The target was a DUF3240 domain-containing protein from a Gammaproteobacteria bacterium.

Target sequence: MNDTEALVTLNVPPDLEEQIVDWLLAREDGTGFTSFPVYGHSTSHAGLSPTEQVTGRQRRQQFQIQIRADNVNAFIDNVRQSFGAAGIHYWVLPLTLGGHLAAPT

Starting nanobody, numbered sequentially along the chain: QVQLQESGGGLVQAGGSLRLSCAASGTISRILNMGWYRQAPGKEREFVATIFSGGVTYYADSVKGRFTISRDNAKNTVYLQMNSLKPEDTAVYYCAVTELSKNNPQYWGQGTQVTVSS

Predicted complex (target, then binder):
């Protein structure tokens, strides 16, 4: 179970996208990540632009990061230390399998 | 090694203004964010404001609307404009810089005293 992997999902303000990408790339573990725009839905208007206040939808950038399960707590602590002021929402899912497919030899 | 030099602290009457500066020097690859924390006597250090390399800012609720953080991108210098100062803003103000690197080390200045008299 030491090699079990997890998927960490971060929802970040879109204006921090570049900083999050740069931060993830600075780690040396080689684990890939993906990102895509999403809408968050909330009844609160805090931090919403005028358009978002009308629609009730917050633009966010969602990141999915595959890491070892035993590194999840340390990873979340590092996110908190670097970005805690940004109020990033996160969750973690266990992975059954993950890997890179290689061409047959 | 990174060195941080704060300046601009002092004594001011309530309702007054001060501008703090912090210059980062030494060997630093890239800066993720620069910010300010404060510690009043007998209290824990608390977050005040931060600015990320892209210009995005965040503030503690207690200072929103009164304090403005800004950065000179060319000089690795961060500023804190403090307006409408209150006696509860009295503290030692510390500059902090987070490096964009594997470990994300955080460097701290020695602090500058801000005293707001009633």
């Amino acid at each position: 179970m030491n090699d079990t992997e997890a998927l960490v999902t971060l929802n970040v303000p879109p204006d921090l996208e570049e900083q999050i990408v740069d931060w993830l790339l600075a780690r040396e573990d080689g684990t890939g990540f993906t990102s895509f725009p999403v809408y968050g839905h909330s009844t609160s208007h805090a931090g919403l632009s005028p358009t978002e206040q009308v629609t009730g939808r917050q633009r966010r950038q969602q990141f999915q990061i595959q890491i070892r399960a035993d590194n999840v707590n340390a990873f979340i602590d590092n996110v908190r230390q670097s970005f805690g002021a940004a109020g990033i929402h996160y969750w973690v899912l266990p992975l059954t399998l993950g890997g890179h497919l290689a061409a047959p030899t | 090694q990174v060195q941080l030099q704060e300046s601009g602290g002092g004594l001011v009457q309530a309702g007054g203004s001060l501008r703090l500066s912090c210059a980062a020097s030494g060997t630093i690859s890239r800066i993720l964010n620069m910010g300010w924390y404060r510690q009043a006597p007998g209290k824990e250090r608390e977050f005040v404001a931060t600015i990320f390399s892209g210009g995005v800012t965040y503030y503690a609720d207690s200072v929103k609307g009164r304090f403005t953080i800004s950065r000179d991108n060319a000089k690795n210098t961060v500023y804190l404009q403090m307006n409408s100062l209150k006696p509860e803003d009295t503290a030692v103000y510390y500059c902090a810089v987070t490096e964009l690197s594997k470990n994300n080390p955080q460097y701290w200045g020695q602090g500058t005293q801000v005293t707001v008299s009633s």

All structures and binding outcomes described here were computed, and none was measured.

## Mutant 1: F52Y

F52, in the binder's CDR2, packed against target residues L16, Q19 and F83. Replacing it with tyrosine was predicted to be severely damaging, and the starting design remained the baseline. The mutant could not be placed reliably on the target, leaving no contacts to explain why one added hydroxyl mattered so much.

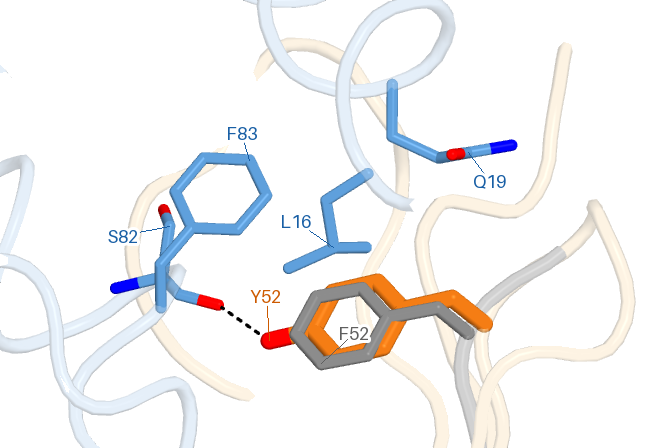
F52Y beside target L16, Q19, S82 and F83, with the old side chain gray, the new one orange and the target's residues blue. These views use one predicted model apiece and draw its polar contacts as dashes; the description keeps to bonds found in a majority of the models.

## Mutant 2: Q106I

In CDR3, Q106 had no lasting contact with the target. Q106I was predicted to be advantageous and entered the baseline. The isoleucine rested against target Q81, probably extending the interface by covering the nonpolar part of that side chain.

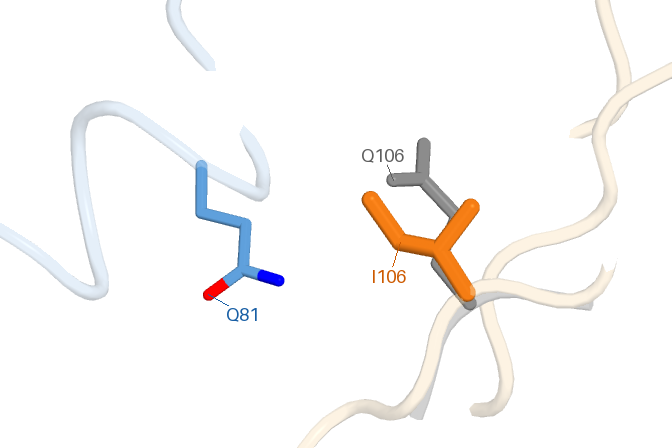
Q106I with target Q81.

## Mutant 3: V56K

Lysine replaced V56, a CDR2 residue lying against target D15 and L16. The mutant was expected to be a weaker binder and was dropped. K56 kept both contacts and added a salt bridge to D15, so the charge pair apparently did not compensate for losing a compact, nonpolar side chain.

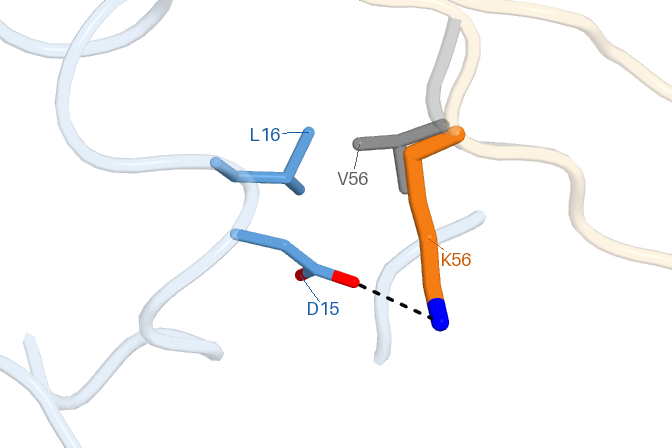
V56K with target D15 and L16.

## Mutant 4: F52T, Y58W and S101F

In CDR2, F52 touched target L16, Q19 and F83, and Y58 covered L16, A85 and A86. S101, in CDR3, only grazed target A26. Substituting all three was predicted to be very harmful, and the baseline stood. No dependable complex emerged. Disrupted aromatic packing around L16 was a plausible cause, but no one substitution could be blamed.

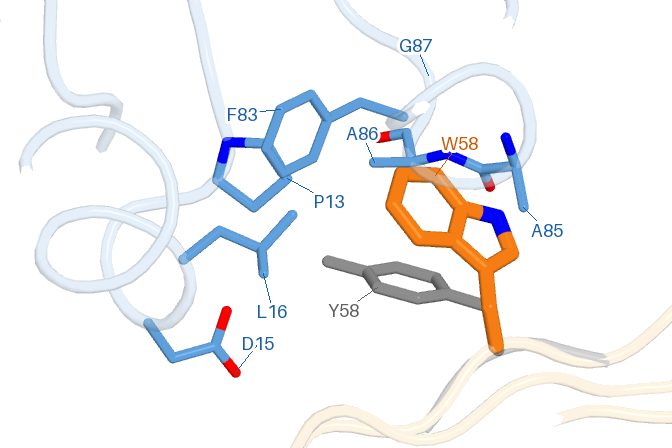
Y58W, overlaid on the baseline pose, near target L16, A85 and A86.

## Mutant 5: G54S

G54, in CDR2, made only glancing contact with target Q19. Serine was predicted to be tolerated without clear benefit, and glycine was retained. S54 hydrogen-bonded to Q19 and binder N104 to the backbone of target W23, while binder N33 lost its bond to the backbone of target S82. These gains and losses may have cancelled.

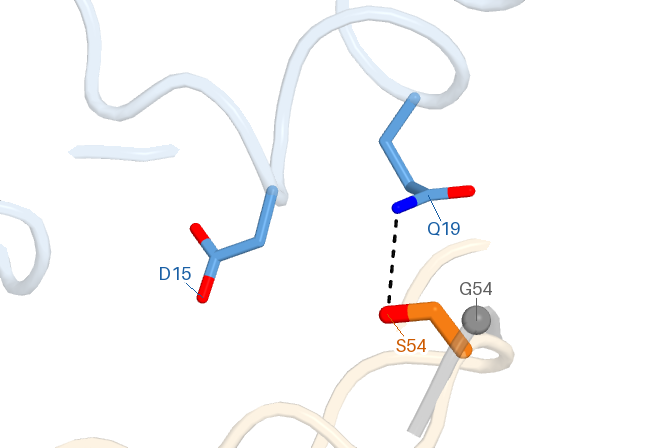
G54S with target D15 and Q19.

## Mutant 6: S53Y

In the baseline, the neighboring S53 also just brushed target Q19. Tyrosine here was predicted to be helpful and was carried forward. Y53 packed against target E18 and Q19, bonded to Q19 through its backbone and formed a hydrogen bond with D22. A broad ring with a polar tip seemed well suited to this acidic stretch of helix.

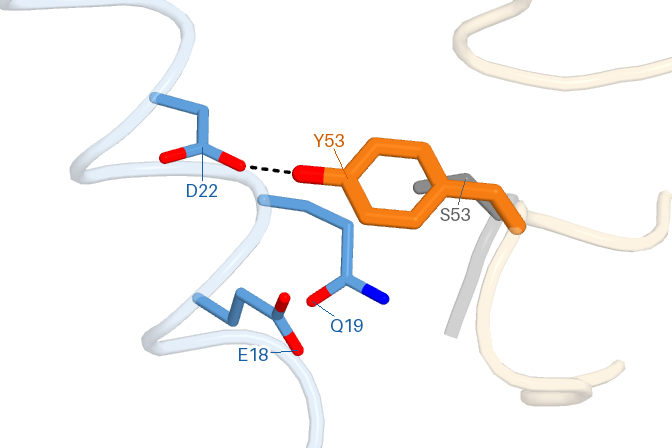
S53Y with target E18, Q19 and D22.

## Mutant 7: R30Q, L32M and G54R

In CDR1, R30 had no stable contact in this baseline, while L32 met target Q19 and F83. G54 skimmed Q19. The triple mutant was expected to be a much weaker binder and was discarded.

Q30 remained unengaged, M32 touched target W23 and F83, and R54 formed salt bridges with target E18 and D22. Despite further gains in CDR3, binder Y53 lost its E18 packing and its backbone bond to Q19, and binder K102 lost its bond to target W23. R54 may have competed with Y53, although its effect was not isolated.

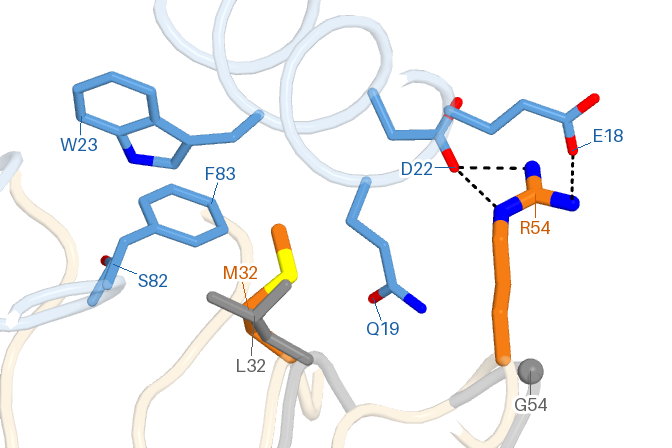
L32M and G54R with target E18, Q19, D22, W23 and F83.

## Mutant 8: F52Y

F52 still lay against target L16, Q19 and F83 when tyrosine was introduced into the baseline carrying Q106I and S53Y. The substitution was predicted to be highly damaging and was not kept. As before, the model found no convincing binding arrangement, and the cause stayed unclear.

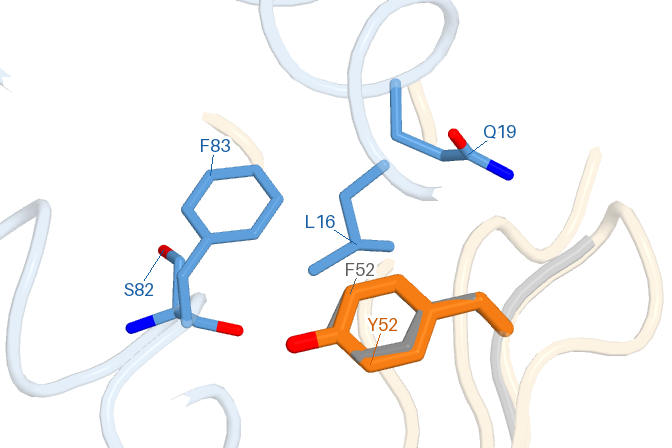
F52Y, overlaid on the baseline pose, near target L16, Q19, S82 and F83.

## Mutant 9: Y53F

This substitution removed the hydroxyl from Y53, which contacted target E18, Q19 and D22. A far weaker binder was expected, so tyrosine stayed. F53 kept only the backbone bond to Q19. The hydroxyl's bond with D22 had probably also held the ring in position for packing.

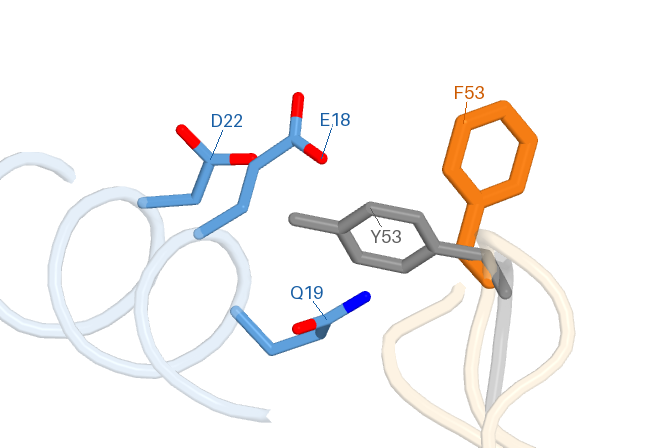
Y53F with target E18, Q19 and D22.

## Mutant 10: R30V, G54Y and Y58V

Of these binder residues, R30 had no persistent partner, G54 grazed target Q19, and Y58 covered target L16, A85 and A86. The combination was predicted to be very harmful and was set aside. Its placement was too uncertain to interpret, though valine would be expected to cover much less of the nonpolar patch than Y58 did.

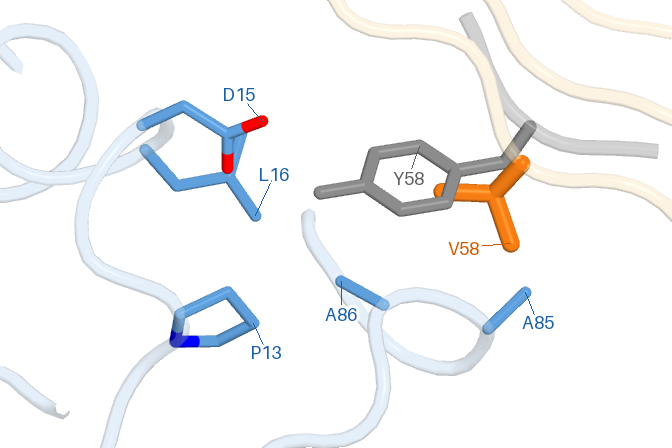
Y58V near target L16, A85 and A86.

## Mutant 11: V56Y, L100G and K102D

V56 touched target D15 and L16. In CDR3, L100 packed against target D22 and W23, while K102 lay against R27 and bonded to W23 through its backbone. Together the substitutions were predicted to be severely damaging, and none was adopted. No credible complex was obtained. Added bulk, a deleted side chain and a reversed charge could each have contributed.

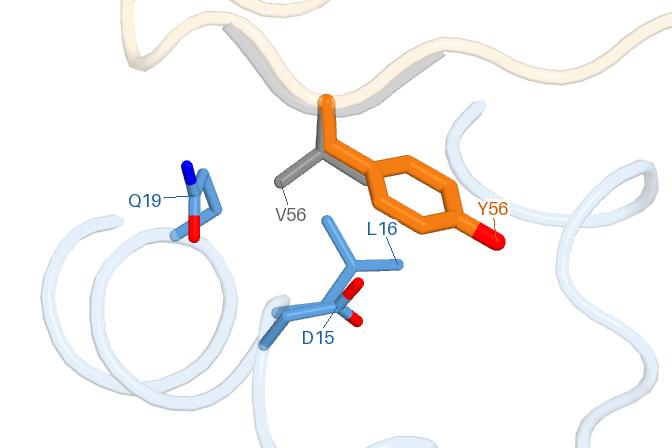
V56Y, overlaid on the baseline pose, near target D15, L16 and Q19.

## Mutant 12: V56H

Histidine alone replaced V56 beside target D15 and L16. The mutant was expected to be a much weaker binder, leaving the baseline unchanged. It had no well-defined position on the target. Taken with V56K, this suggested that the site disfavored larger, more polar residues.

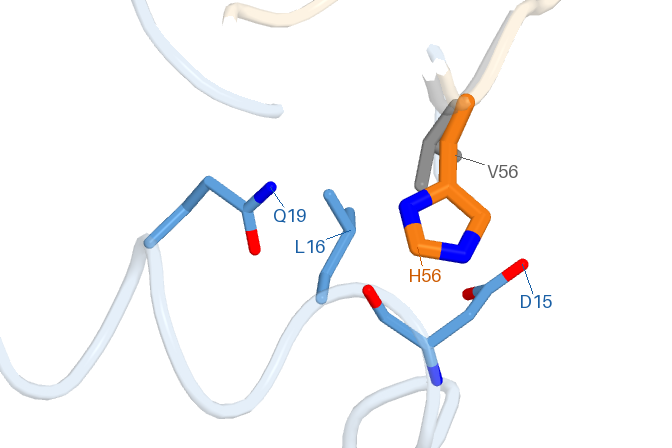
V56H, overlaid on the baseline pose, near target D15, L16 and Q19.

## Mutant 13: Y58D

Aspartate took the place of the Y58 ring over target L16, A85 and A86. This was predicted to be highly harmful and was rejected. The complex could not be modelled with confidence, plausibly because a short, charged side chain made a poor cover for leucine and alanine.

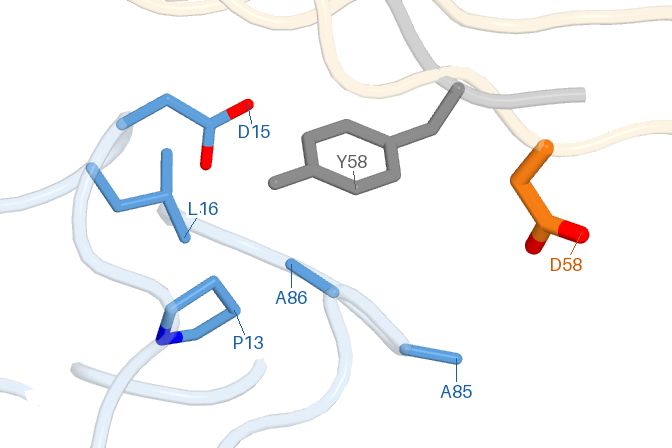
Y58D near target L16, A85 and A86.

## Mutant 14: F52N

F52, in contact with target L16, Q19 and F83, was changed to asparagine. The prediction was for a far weaker binder, and the baseline was kept. No reliable contacts could be assigned, but a small amide probably could not fill the space between L16 and F83 as a ring did.

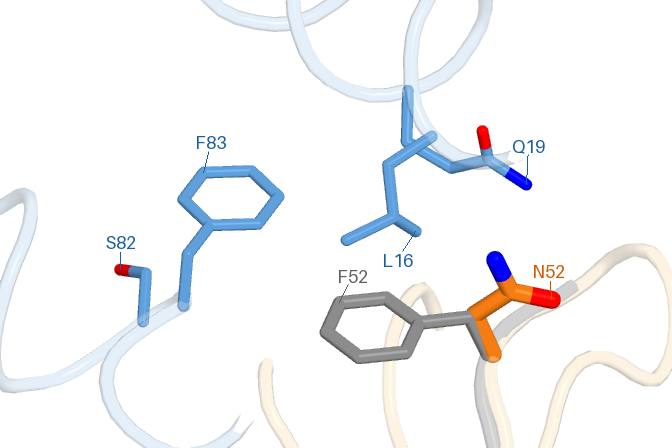
F52N, overlaid on the baseline pose, near target L16, Q19, S82 and F83.

## Mutant 15: Y53R

Arginine replaced Y53, the binder's link to target E18, Q19 and D22. It was predicted to be harmful and was not retained. R53 kept the backbone bond to Q19 and formed a salt bridge with D22, but the ring's packing disappeared. Binder N33 and K102 also lost hydrogen bonds, while binder L100 reached target A26. Arginine fared better than phenylalanine had, suggesting that a polar link to D22 mattered most and worked best with a ring.

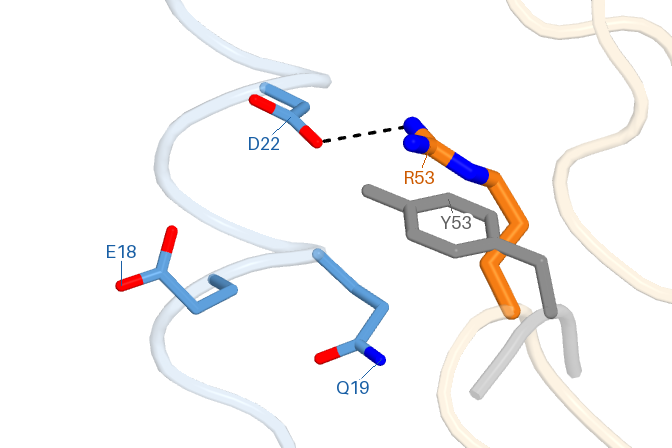
Y53R with target E18, Q19 and D22.

## Mutant 16: L100F

L100, resting on target D22 and W23, was enlarged to phenylalanine. The substitution was predicted to be very damaging, so leucine remained. The model gave no trustworthy complex, perhaps because a rigid ring fitted poorly against the helix.

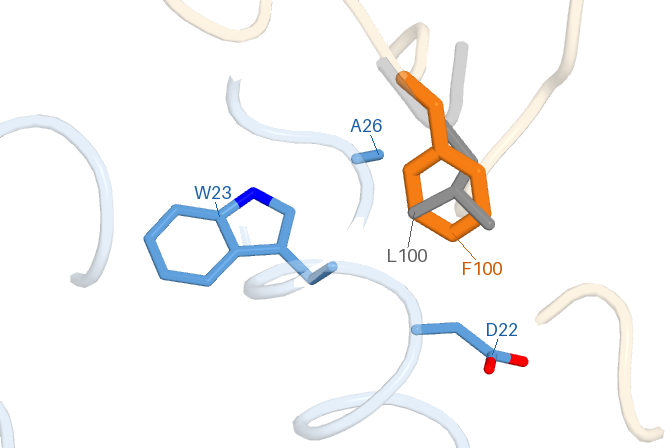
L100F near target D22, W23 and A26.

## Mutant 17: M34E, F52Y and S101N

M34, in CDR1, had no sustained target contact. F52 packed against target L16, Q19 and F83, and S101 brushed target W23 and A26. This combination was predicted to be advantageous and became the baseline.

Y52 preserved the ring's contacts and hydrogen-bonded to the backbone of target S82, while binder N33 lost its own bond there. Binder L32 left target Q19, and binder K102 lost its bond to target W23. E34 made no steady contact, and N101 merely grazed A26. Since F52Y alone had twice been predicted to be damaging, one or both companion substitutions may have helped accommodate it, although the contacts did not show how.

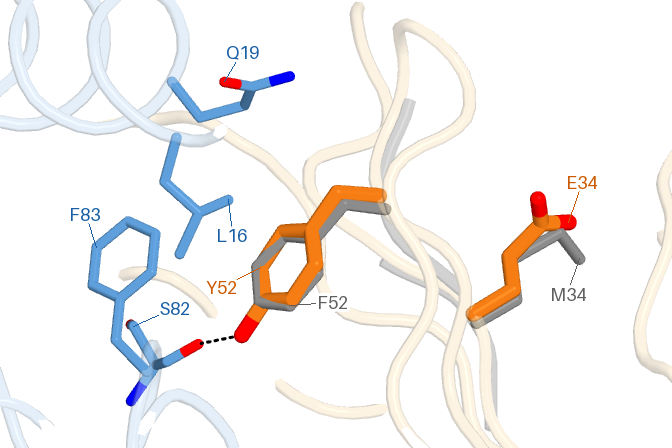
F52Y and M34E, with target L16, Q19, S82 and F83.

## Mutant 18: L100Y

Tyrosine replaced L100, which still touched target D22 and W23. A much weaker binder was expected, and the substitution was dropped. Y100 retained only the W23 contact. Binder L32 gained a contact with target S82, but binder Y53 lost a hydrogen bond to the backbone of target E18. As with phenylalanine, the ring seemed to fit less well than leucine.

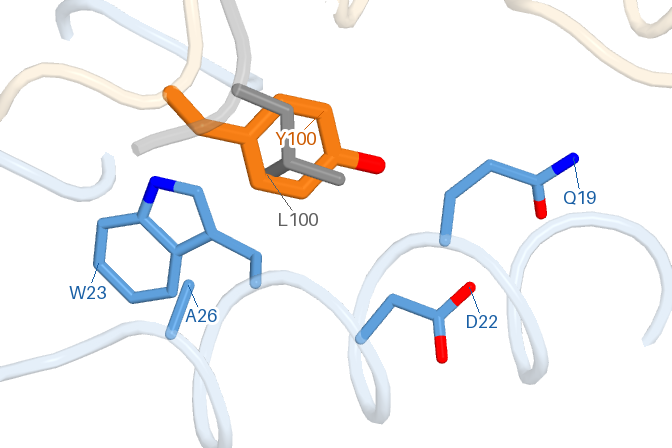
L100Y with target Q19, D22, W23 and A26.

## What the predictions favored

The best design was mutant 17, carrying M34E, F52Y, S53Y, S101N and Q106I. It was expected to be a far stronger binder than the starting nanobody, although its interface was modelled with only moderate confidence.

Final sequence: QVQLQESGGGLVQAGGSLRLSCAASGTISRILNEGWYRQAPGKEREFVATIYYGGVTYYADSVKGRFTISRDNAKNTVYLQMNSLKPEDTAVYYCAVTELNKNNPIYWGQGTQVTVSS

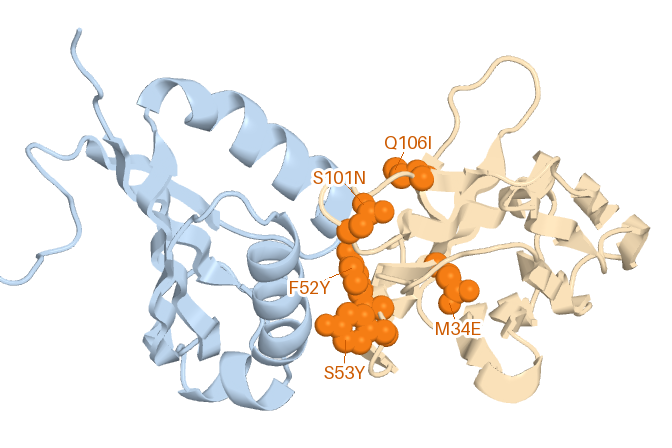
The whole final complex, with the target pale blue, the binder pale orange and the side chains that differ from the start as orange spheres.

The predictions favored aromatic rings at binder positions 52 and 58, covering the target's nonpolar patch of L16, F83, A85 and A86. Tyrosine at 52 was favored only alongside M34E and S101N. Position 53 called for tyrosine, which both packed against target E18 and Q19 and hydrogen-bonded to D22. Aliphatic residues suited the surrounding sites, with valine at 56 against target D15 and L16, leucine at 100 against D22 and W23, and isoleucine at 106 against Q81.

The predictions disfavored small polar residues at 52 or 58, larger residues at 56, rings at 100 and loss of the hydroxyl at 53. Although the target offered several acidic partners, no mutant that gave up a well-packed side chain for a salt bridge was predicted to be a stronger binder.